Student: The target is Replication initiator A N-terminal domain-containing protein, from Lachnospiraceae.

Target sequence: MGLNYFYKHQAEQYSFIRIPKAMMTEDIFSSLSVEAKVLYGMLLDIMSNSQKDRWIDDKNRVFITYPINKIREDLGVSKGKAIECLQELEEIGLISKKHRGQGKPDFIYVKSFMVEPKVATNGF

Starting nanobody, numbered sequentially: EVQLVESGGGLVQAGGSLRLSCAASGRTSSLIKMGWFRQAPGKERTFVARIKWRSGSTYYADSVKGRFTISRDNAKNTVYLQMNSLKPEDTAIYYCAARVAGPGLTEEIYWGQGTQVTVSS

Predicted starting complex, target first:
Amino acid sequence: MGLNYFYKHQAEQYSFIRIPKAMMTEDIFSSLSVEAKVLYGMLLDIMSNSQKDRWIDDKNRVFITYPINKIREDLGVSKGKAIECLQELEEIGLISKKHRGQGKPDFIYVKSFMVEPKVATNGF
Amino acid sequence: EVQLVESGGGLVQAGGSLRLSCAASGRTSSLIKMGWFRQAPGKERTFVARIKWRSGSTYYADSVKGRFTISRDNAKNTVYLQMNSLKPEDTAIYYCAARVAGPGLTEEIYWGQGTQVTVSS
């Protein structure tokens, strides 16, 4: 298998997991680990592209499932780290989970966001 | 809720050094940055230094650059301020501050109760 240069005017040939640029640049998101930011992109991908892991509730809101074991495999992290990443996202409100009981994956509501300009206080 | 506890203040002669510590407890998993402010008698509270929590990137007020160093220990949720070449005009109550992300992408600032630093000539 060979590796090739990209040439000028070449169309993109890959599928992508998209992480919002604001998550990489805005201070509000600096509390998130790299793994949590990647996880958010994976959640958005499931919301957009998965037929079997995506549902709509009785208020027309989209929710998904993403079992911990699948998160572990997809990100290449420990179970504890996968749980921590979900907690990081939940703590700042980027997801909301509905617990379903033992042996069932939680329902996950992924929240969209708009980053508002904030008034700086001497770099703080 | 986040609680901040400063320590390390005291009396020191001009040219001397002090090291301040501030330990954070409570909901610290969403720390954005920590820093130090100071308030001299009869004056407004002013910025001294801050450190971004995950990256360690630092920023200093012009009046303290080269003399003060901010650092952190992520495992202990503690920020430090090493103050060297102290001057009488550094005399103030030093306050620890933390900016924390909350639900709904809100930001909250928490303050410690302050520690007195007095620099005599």
């Amino acid at each position: 298998m060979g590796l090739n240069y990209f040439y000028k005017h070449q169309a993109e040939q890959y599928s992508f997991i998209r992480i919002p640029k604001a998550m990489m640049t805005e201070d509000i998101f600096s509390s998130l680990s790299v793994e949590a930011k990647v996880l958010y992109g994976m959640l958005l991908d499931i919301m957009s592209n998965s037929q079997k892991d995506r549902w709509i509730d009785d208020k027309n809101r989209v929710f998904i499932t993403y079992p911990i074991n699948k998160i572990r495999e997809d990100l290449g992290v420990s179970k504890g780290k996968a749980i921590e990443c979900l907690q990081e996202l939940e703590e700042i409100g980027l997801i909301s989970k509905k617990h379903r009981g033992q042996g069932k994956p939680d329902f996950i509501y992924v929240k969209s966001f708009m980053v508002e300009p904030k008034v700086a206080t001497n770099g703080f | 809720e986040v609680q901040l506890v400063e320590s390390g203040g005291g009396l020191v002669q001009a040219g001397g050094s002090l090291r301040l510590s501030c330990a954070a407890s409570g909901r610290t998993s969403s720390l954005i940055k920590m820093g130090w402010f100071r308030q001299a008698p009869g004056k407004e509270r002013t910025f001294v230094a801050r450190i971004k929590w995950r990256s360690g990137s630092t920023y200093y007020a012009d009046s303290v650059k080269g003399r003060f160093t901010i650092s952190r220990d992520n495992a202990k949720n503690t920020v430090y301020l090493q103050m060297n070449s102290l001057k009488p005009e550094d005399t103030a109550i030093y306050y620890c501050a933390a900016r924390v992300a909350g639900p709904g992408l809100t930001e909250e600032i928490y303050w410690g109760q302050g520690t007195q630093v007095t620099v005599s000539s």

Tutor: All the structures and binding effects here are computed predictions, and none has been measured.

Student: What does the first round, Y59L/A101L/E107W, do to the nanobody?

Tutor: Tyr59 in CDR2 only grazes target Asn122. In CDR3, Ala101 and Glu107 rest against target Ile28, and Glu107 forms a salt bridge with target Lys118. The combination is predicted to weaken binding greatly, and no reliable pose emerges. Crowding near Ile28 or the loss of that charge pair could be responsible. The starting design remains the parent, the best so far, on which each round builds.

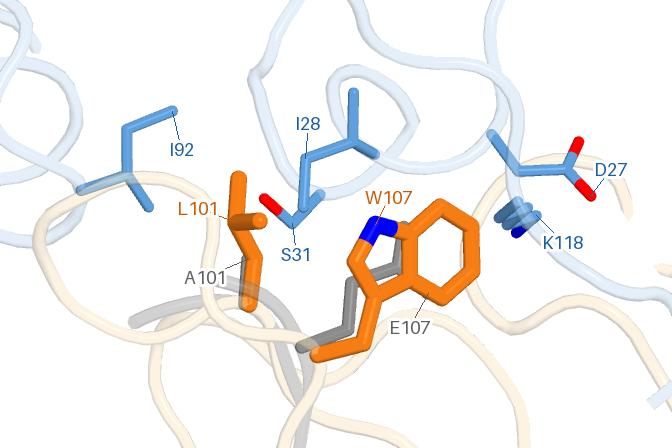
E107W and A101L are overlaid on the parent's pose near target Ile28 and Lys118, with old side chains gray, new ones orange and target residues blue. The close-ups each come from a single predicted structure, whose polar contacts are dashed; the text follows the consensus of the predictions, so the two can differ.

Student: What about K52M, in CDR2?

Tutor: Lys52 forms a salt bridge with target Asp27. The predicted effect is positive, and this variant becomes the parent. Met52 packs against Asp27, while binder Arg54 loses its packing on target Ser31. Binder Lys33 already pairs with Asp27, so a neutral side chain may fit better there than a second positive charge.

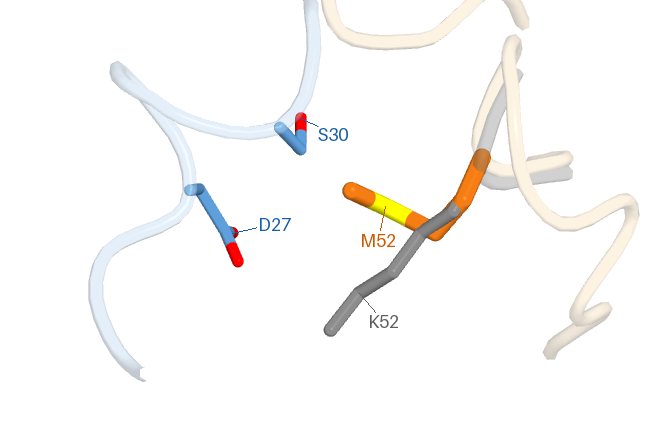
K52M is shown with target Asp27 and Ser30.

Student: And K33M/R50H/T106I?

Tutor: Lys33 in CDR1, besides pairing with Asp27, lies near target Lys118 and against target Phe124. Arg50 in CDR2 also meets Phe124, and Thr106 in CDR3 brushes Ile28. The predicted effect is strongly negative, with no dependable pose. Leaving Asp27 without either lysine is a plausible cause, though the three changes cannot be separated.

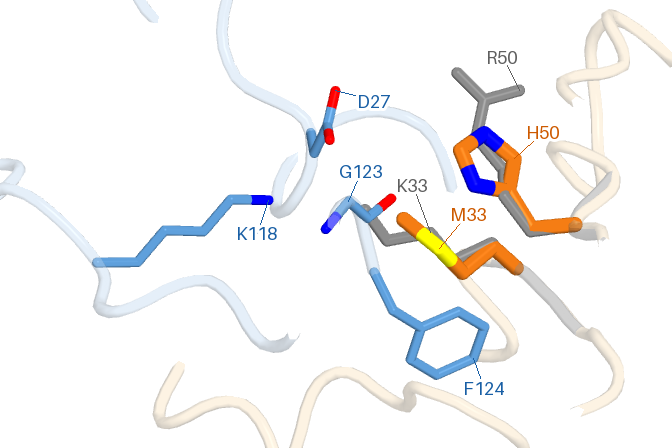
K33M and R50H are overlaid on the parent's pose near target Asp27 and Phe124.

Student: What if only Lys33 changes, as in K33I?

Tutor: That tests a residue with a favorable charge pair at Asp27, a like-charged neighbor in Lys118 and packing on Phe124. The change is predicted to weaken binding sharply. Ile33 keeps the packing but loses the salt bridge, and binder Ser29 loses its hydrogen bond to target Glu91. The pairing with Asp27 apparently outweighs any repulsion from Lys118.

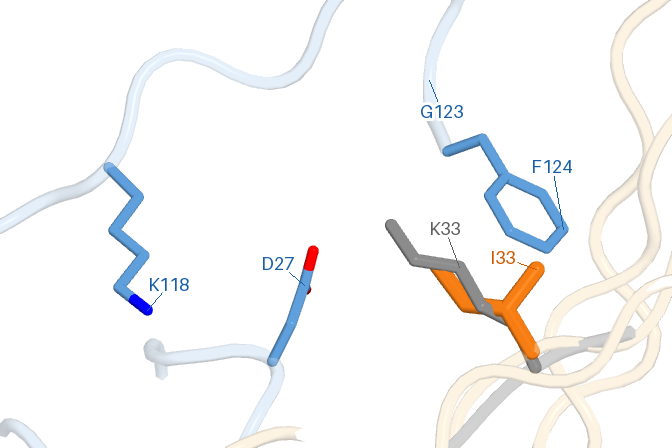
K33I is shown with target Asp27, Lys118 and Phe124.

Student: How does L105V fare?

Tutor: Leu105 in CDR3 sits in a hydrophobic patch formed by target Ile28, Phe29, Ile92, Leu94 and Phe113, with a backbone-to-backbone hydrogen bond to Ile92. Predicted binding is essentially unchanged, so the parent stays. Val105 gives up packing on Ile92 but keeps the rest, hydrogen bond included. A smaller branched hydrophobic side chain seems to be enough.

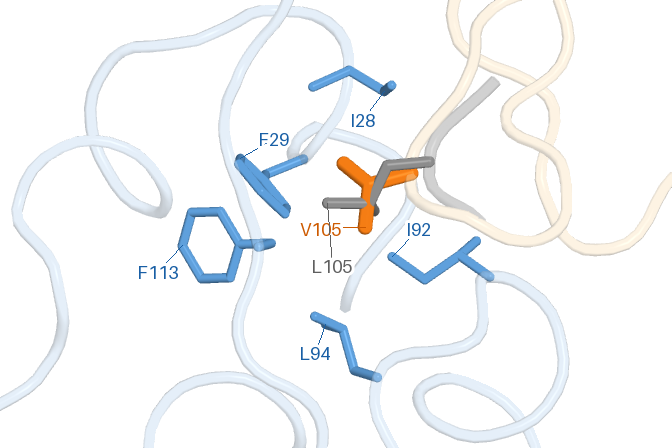
L105V is shown among target Ile28, Phe29, Ile92, Leu94 and Phe113.

Student: What happens with R54F/A98F/R99N?

Tutor: Arg54 in CDR2 hydrogen-bonds to the backbone of target Ser31, lies along target Leu32 and Ser33, and forms a salt bridge with target Glu88. In CDR3, Ala98 barely reaches Phe124, while Arg99 packs against it and bonds to its backbone. Together the changes are predicted to weaken binding severely. Phe54 rests on target Ser30 and Ser31, Phe98 finds no lasting contact, and Asn99 keeps only the packing. Binder Lys33 gains a bond to the Phe124 backbone, but that probably cannot replace both arginines' polar contacts.

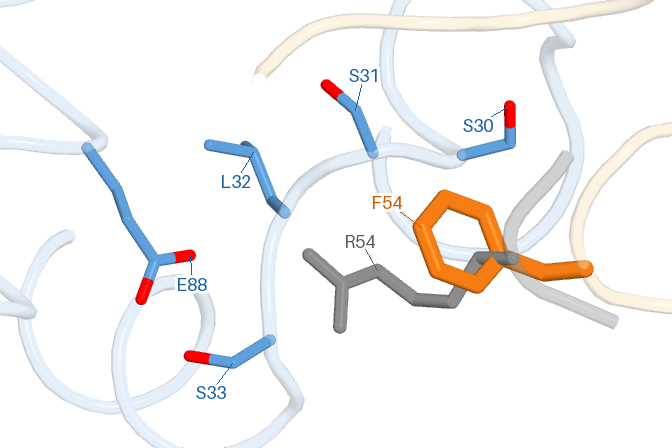
R54F is shown with target Ser30, Ser31, Leu32, Ser33 and Glu88.

Student: And S29F/G104D/L105G?

Tutor: Ser29 in CDR1 hydrogen-bonds to Glu91. Gly104 and Leu105 in CDR3 both bond to the Ile92 backbone, and Leu105 fills the hydrophobic patch. The predicted effect is heavily negative, and the model finds no trustworthy pose. Glycine would leave the patch empty, which valine does not, although either of the other changes could also contribute.

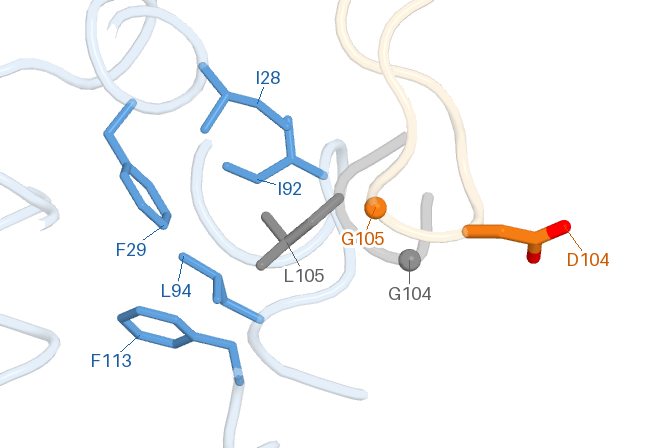
L105G and G104D are overlaid on the parent's pose near target Ile28, Phe29, Ile92, Leu94 and Phe113.

Student: What does I32F do in CDR1?

Tutor: Ile32 lies against target Asp27 and Ile28. The change is predicted to weaken binding. Phe32 keeps both contacts and reaches target Ser31, and binder Lys33 gains packing on Asp27. Those added contacts do not explain the loss; perhaps the ring fits less comfortably than isoleucine.

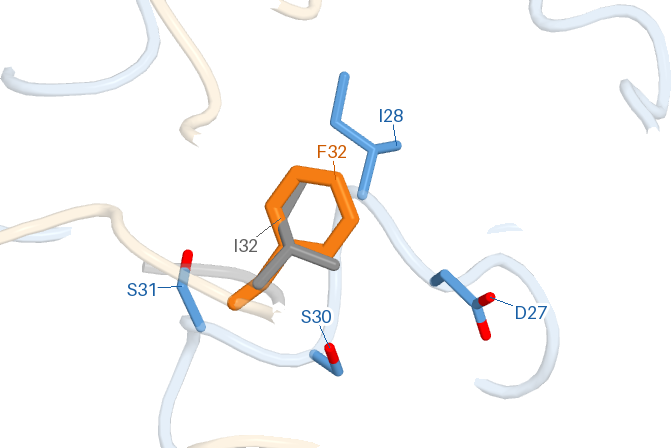
I32F is shown with target Asp27, Ile28 and Ser31.

Student: How about S29P/S30D/A98S?

Tutor: Binder Ser29 supplies the hydrogen bond to Glu91, and its neighbor Ser30 skims target Ser31, Glu91 and Ile92. Ala98 is at the fringe of Phe124. Here the predicted effect is negative. Pro29 cannot make that bond, Asp30 puts a negative charge beside Glu91, and Ser98 stays peripheral. Binder Arg54 also trades its Glu88 salt bridge for a bond to the backbone of target Ser30. The combination probably suits this acidic stretch of helix poorly.

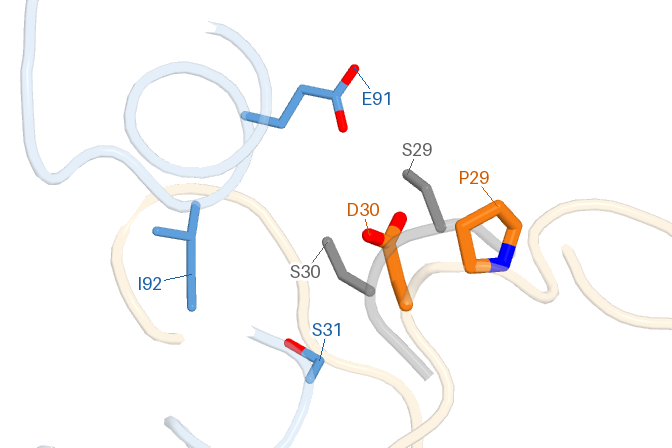
S30D and S29P are shown with target Ser31, Glu91 and Ile92.

Student: What comes of G35R?

Tutor: Gly35, at the end of CDR1, has only a glancing contact with Phe124. Arginine there is predicted to weaken binding. It makes no stable target contact, while binder Phe47 loses Asn122, Ala97 loses Phe124, and Arg99 loses its bond to the Phe124 backbone. The long side chain likely intrudes on the space that holds the target's C-terminal tail.

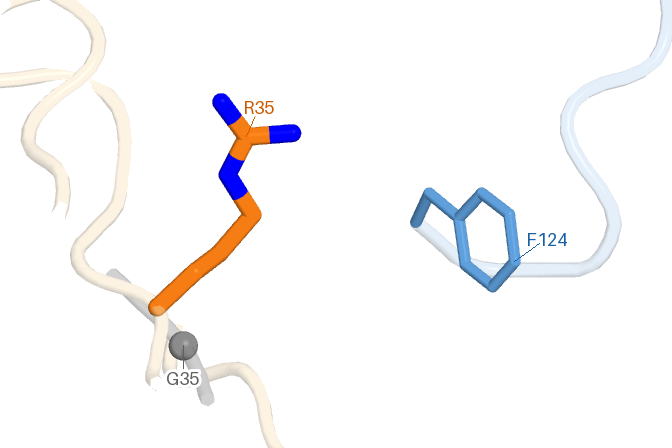
G35R is shown with target Phe124.

Student: And I32V/R50M/P103R?

Tutor: Ile32 contacts Asp27 and Ile28, Arg50 contacts Phe124, and Pro103 in CDR3 lightly touches target Glu91, Ile92 and Gly93. The set is predicted to weaken binding by a wide margin. Val32 loses Ile28, and Met50 still meets Phe124. Arg103 gains a salt bridge with Glu91 and several hydrogen bonds to the target's backbone appear elsewhere, but binder Ser29 loses its bond to Glu91. The contacts give no clear explanation, and a new salt bridge evidently guarantees nothing.

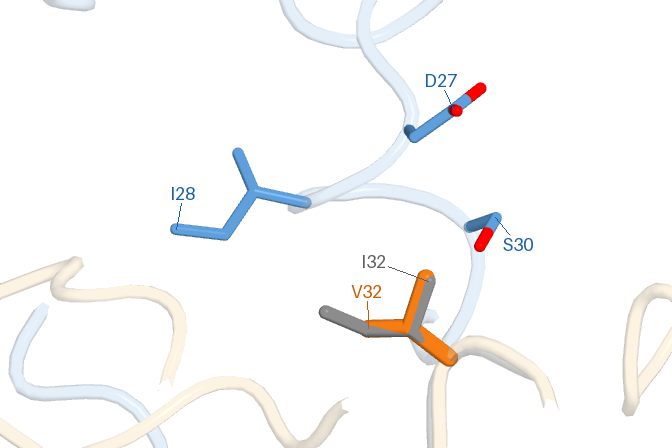
I32V is shown with target Asp27, Ile28 and Ser30.

Student: What about G35F/M52R/R54L?

Tutor: Gly35 borders Phe124, Met52 rests on Asp27, and Arg54 holds Glu88 and the target loop from Ser31 to Ser33. The predicted effect is very negative, with no credible pose. Each change is suspect: one adds bulk beside the tail, one restores a positive charge at 52, and one removes the partner of Glu88.

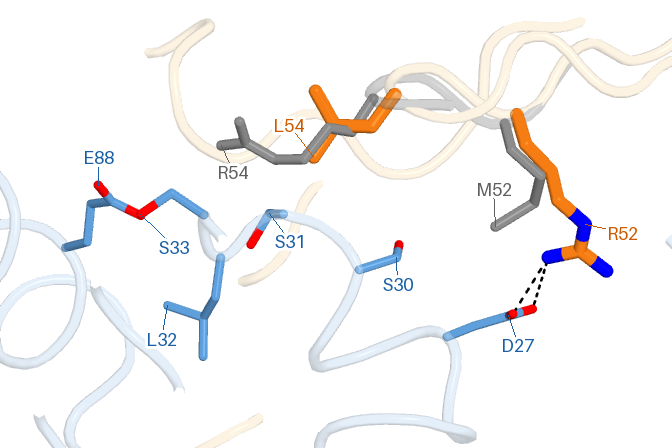
R54L and M52R are overlaid on the parent's pose near target Asp27, Ser31, Leu32, Ser33 and Glu88.

Student: How does R54S/A97Y/A98Y turn out?

Tutor: Arg54 again starts with its loop contacts and salt bridge. In CDR3, Ala97 packs against Phe124 and Ala98 just brushes it. These changes are predicted to weaken binding substantially. Ser54 hardly reaches target Ser30, Tyr97 only grazes Phe124, and Tyr98 has no persistent contact. Binder Ser29 and Phe47 lose their contacts, and Glu107 ends up near the like-charged Asp27. Losing the arginine and crowding the tail may both matter.

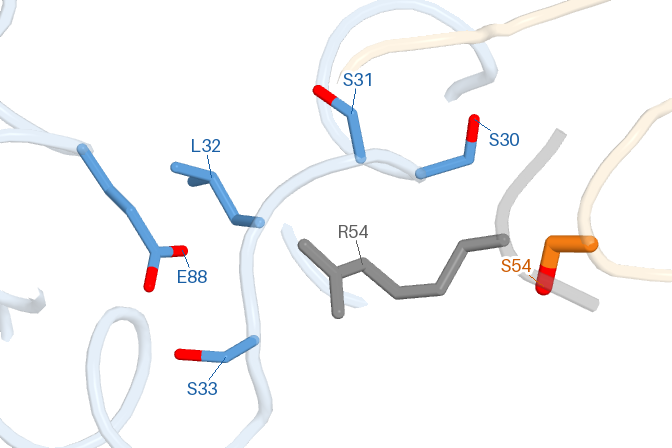
R54S is shown with target Ser30, Ser31, Leu32, Ser33 and Glu88.

Student: What does A101L do by itself?

Tutor: In this parent, Ala101 lightly touches target Ile28, Ser31 and Ile92. The predicted effect is strongly negative, and no convincing pose remains. There is probably too little room for leucine, so a light contact need not mean an empty pocket. This change alone might account for the first round's result.

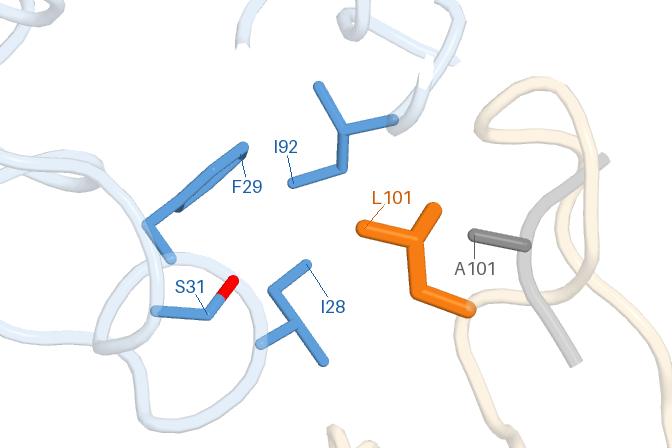
A101L is overlaid on the parent's pose near target Ile28, Ser31 and Ile92.

Student: And S30A/L31I/A98E?

Tutor: In CDR1, Ser30 skims target Ser31, Glu91 and Ile92, and Leu31 grazes target Ser31. Ala98 in CDR3 is at the edge of Phe124. The combination is predicted to strengthen binding and becomes the parent. Ala30 packs against Glu91, while Ile31 and Glu98 remain marginal contacts. A small neutral side chain may nestle better against that glutamate, but no variant isolates the contribution of any of the three.

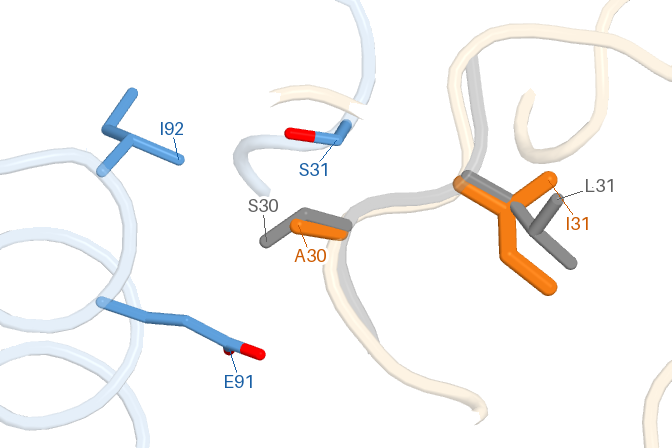
S30A and L31I are shown with target Ser31, Glu91 and Ile92.

Student: Which design is best overall?

Tutor: The one carrying S30A/L31I/K52M/A98E. It is predicted to bind far more strongly than the start, with moderate confidence in the modelled interface.

Final sequence: EVQLVESGGGLVQAGGSLRLSCAASGRTSAIIKMGWFRQAPGKERTFVARIMWRSGSTYYADSVKGRFTISRDNAKNTVYLQMNSLKPEDTAIYYCAERVAGPGLTEEIYWGQGTQVTVSS

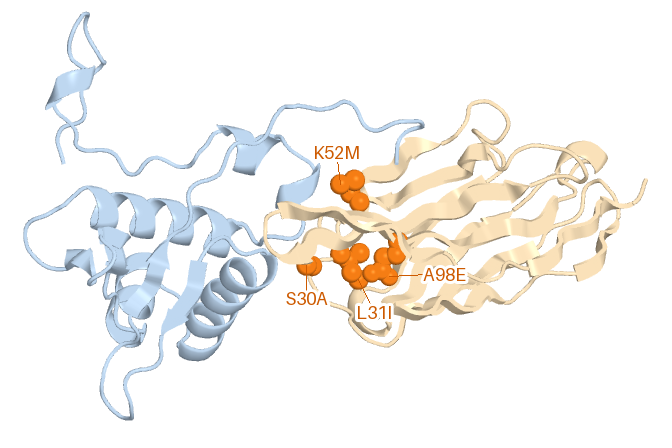
The final complex shows the target in pale blue and the binder in pale orange, with side chains that differ from the start as orange spheres.

Student: So what does this target want from a binder?

Tutor: The predictions favor one lysine paired with target Asp27, at binder position 33, with neutral methionine at 52 and isoleucine at 32. The target's hydrophobic patch around Ile28 and Ile92 takes leucine or valine at 105, with the backbone of 104 and 105 bonded to Ile92. They also favor keeping Arg54 for target Glu88, and Ser29 and Ala30 for target Glu91, though that evidence comes from combined changes.

Target Phe124 is cradled by binder Lys33, Phe37, Arg50, Ala97, Arg99 and Ile109, and seems to need the room left by Gly35. The predictions argue against bulk at 35 or 101, an aromatic ring at 32 and losing the charge at 33. More tentatively, they discourage large side chains at 97, an acid at 30 and glycine at 105.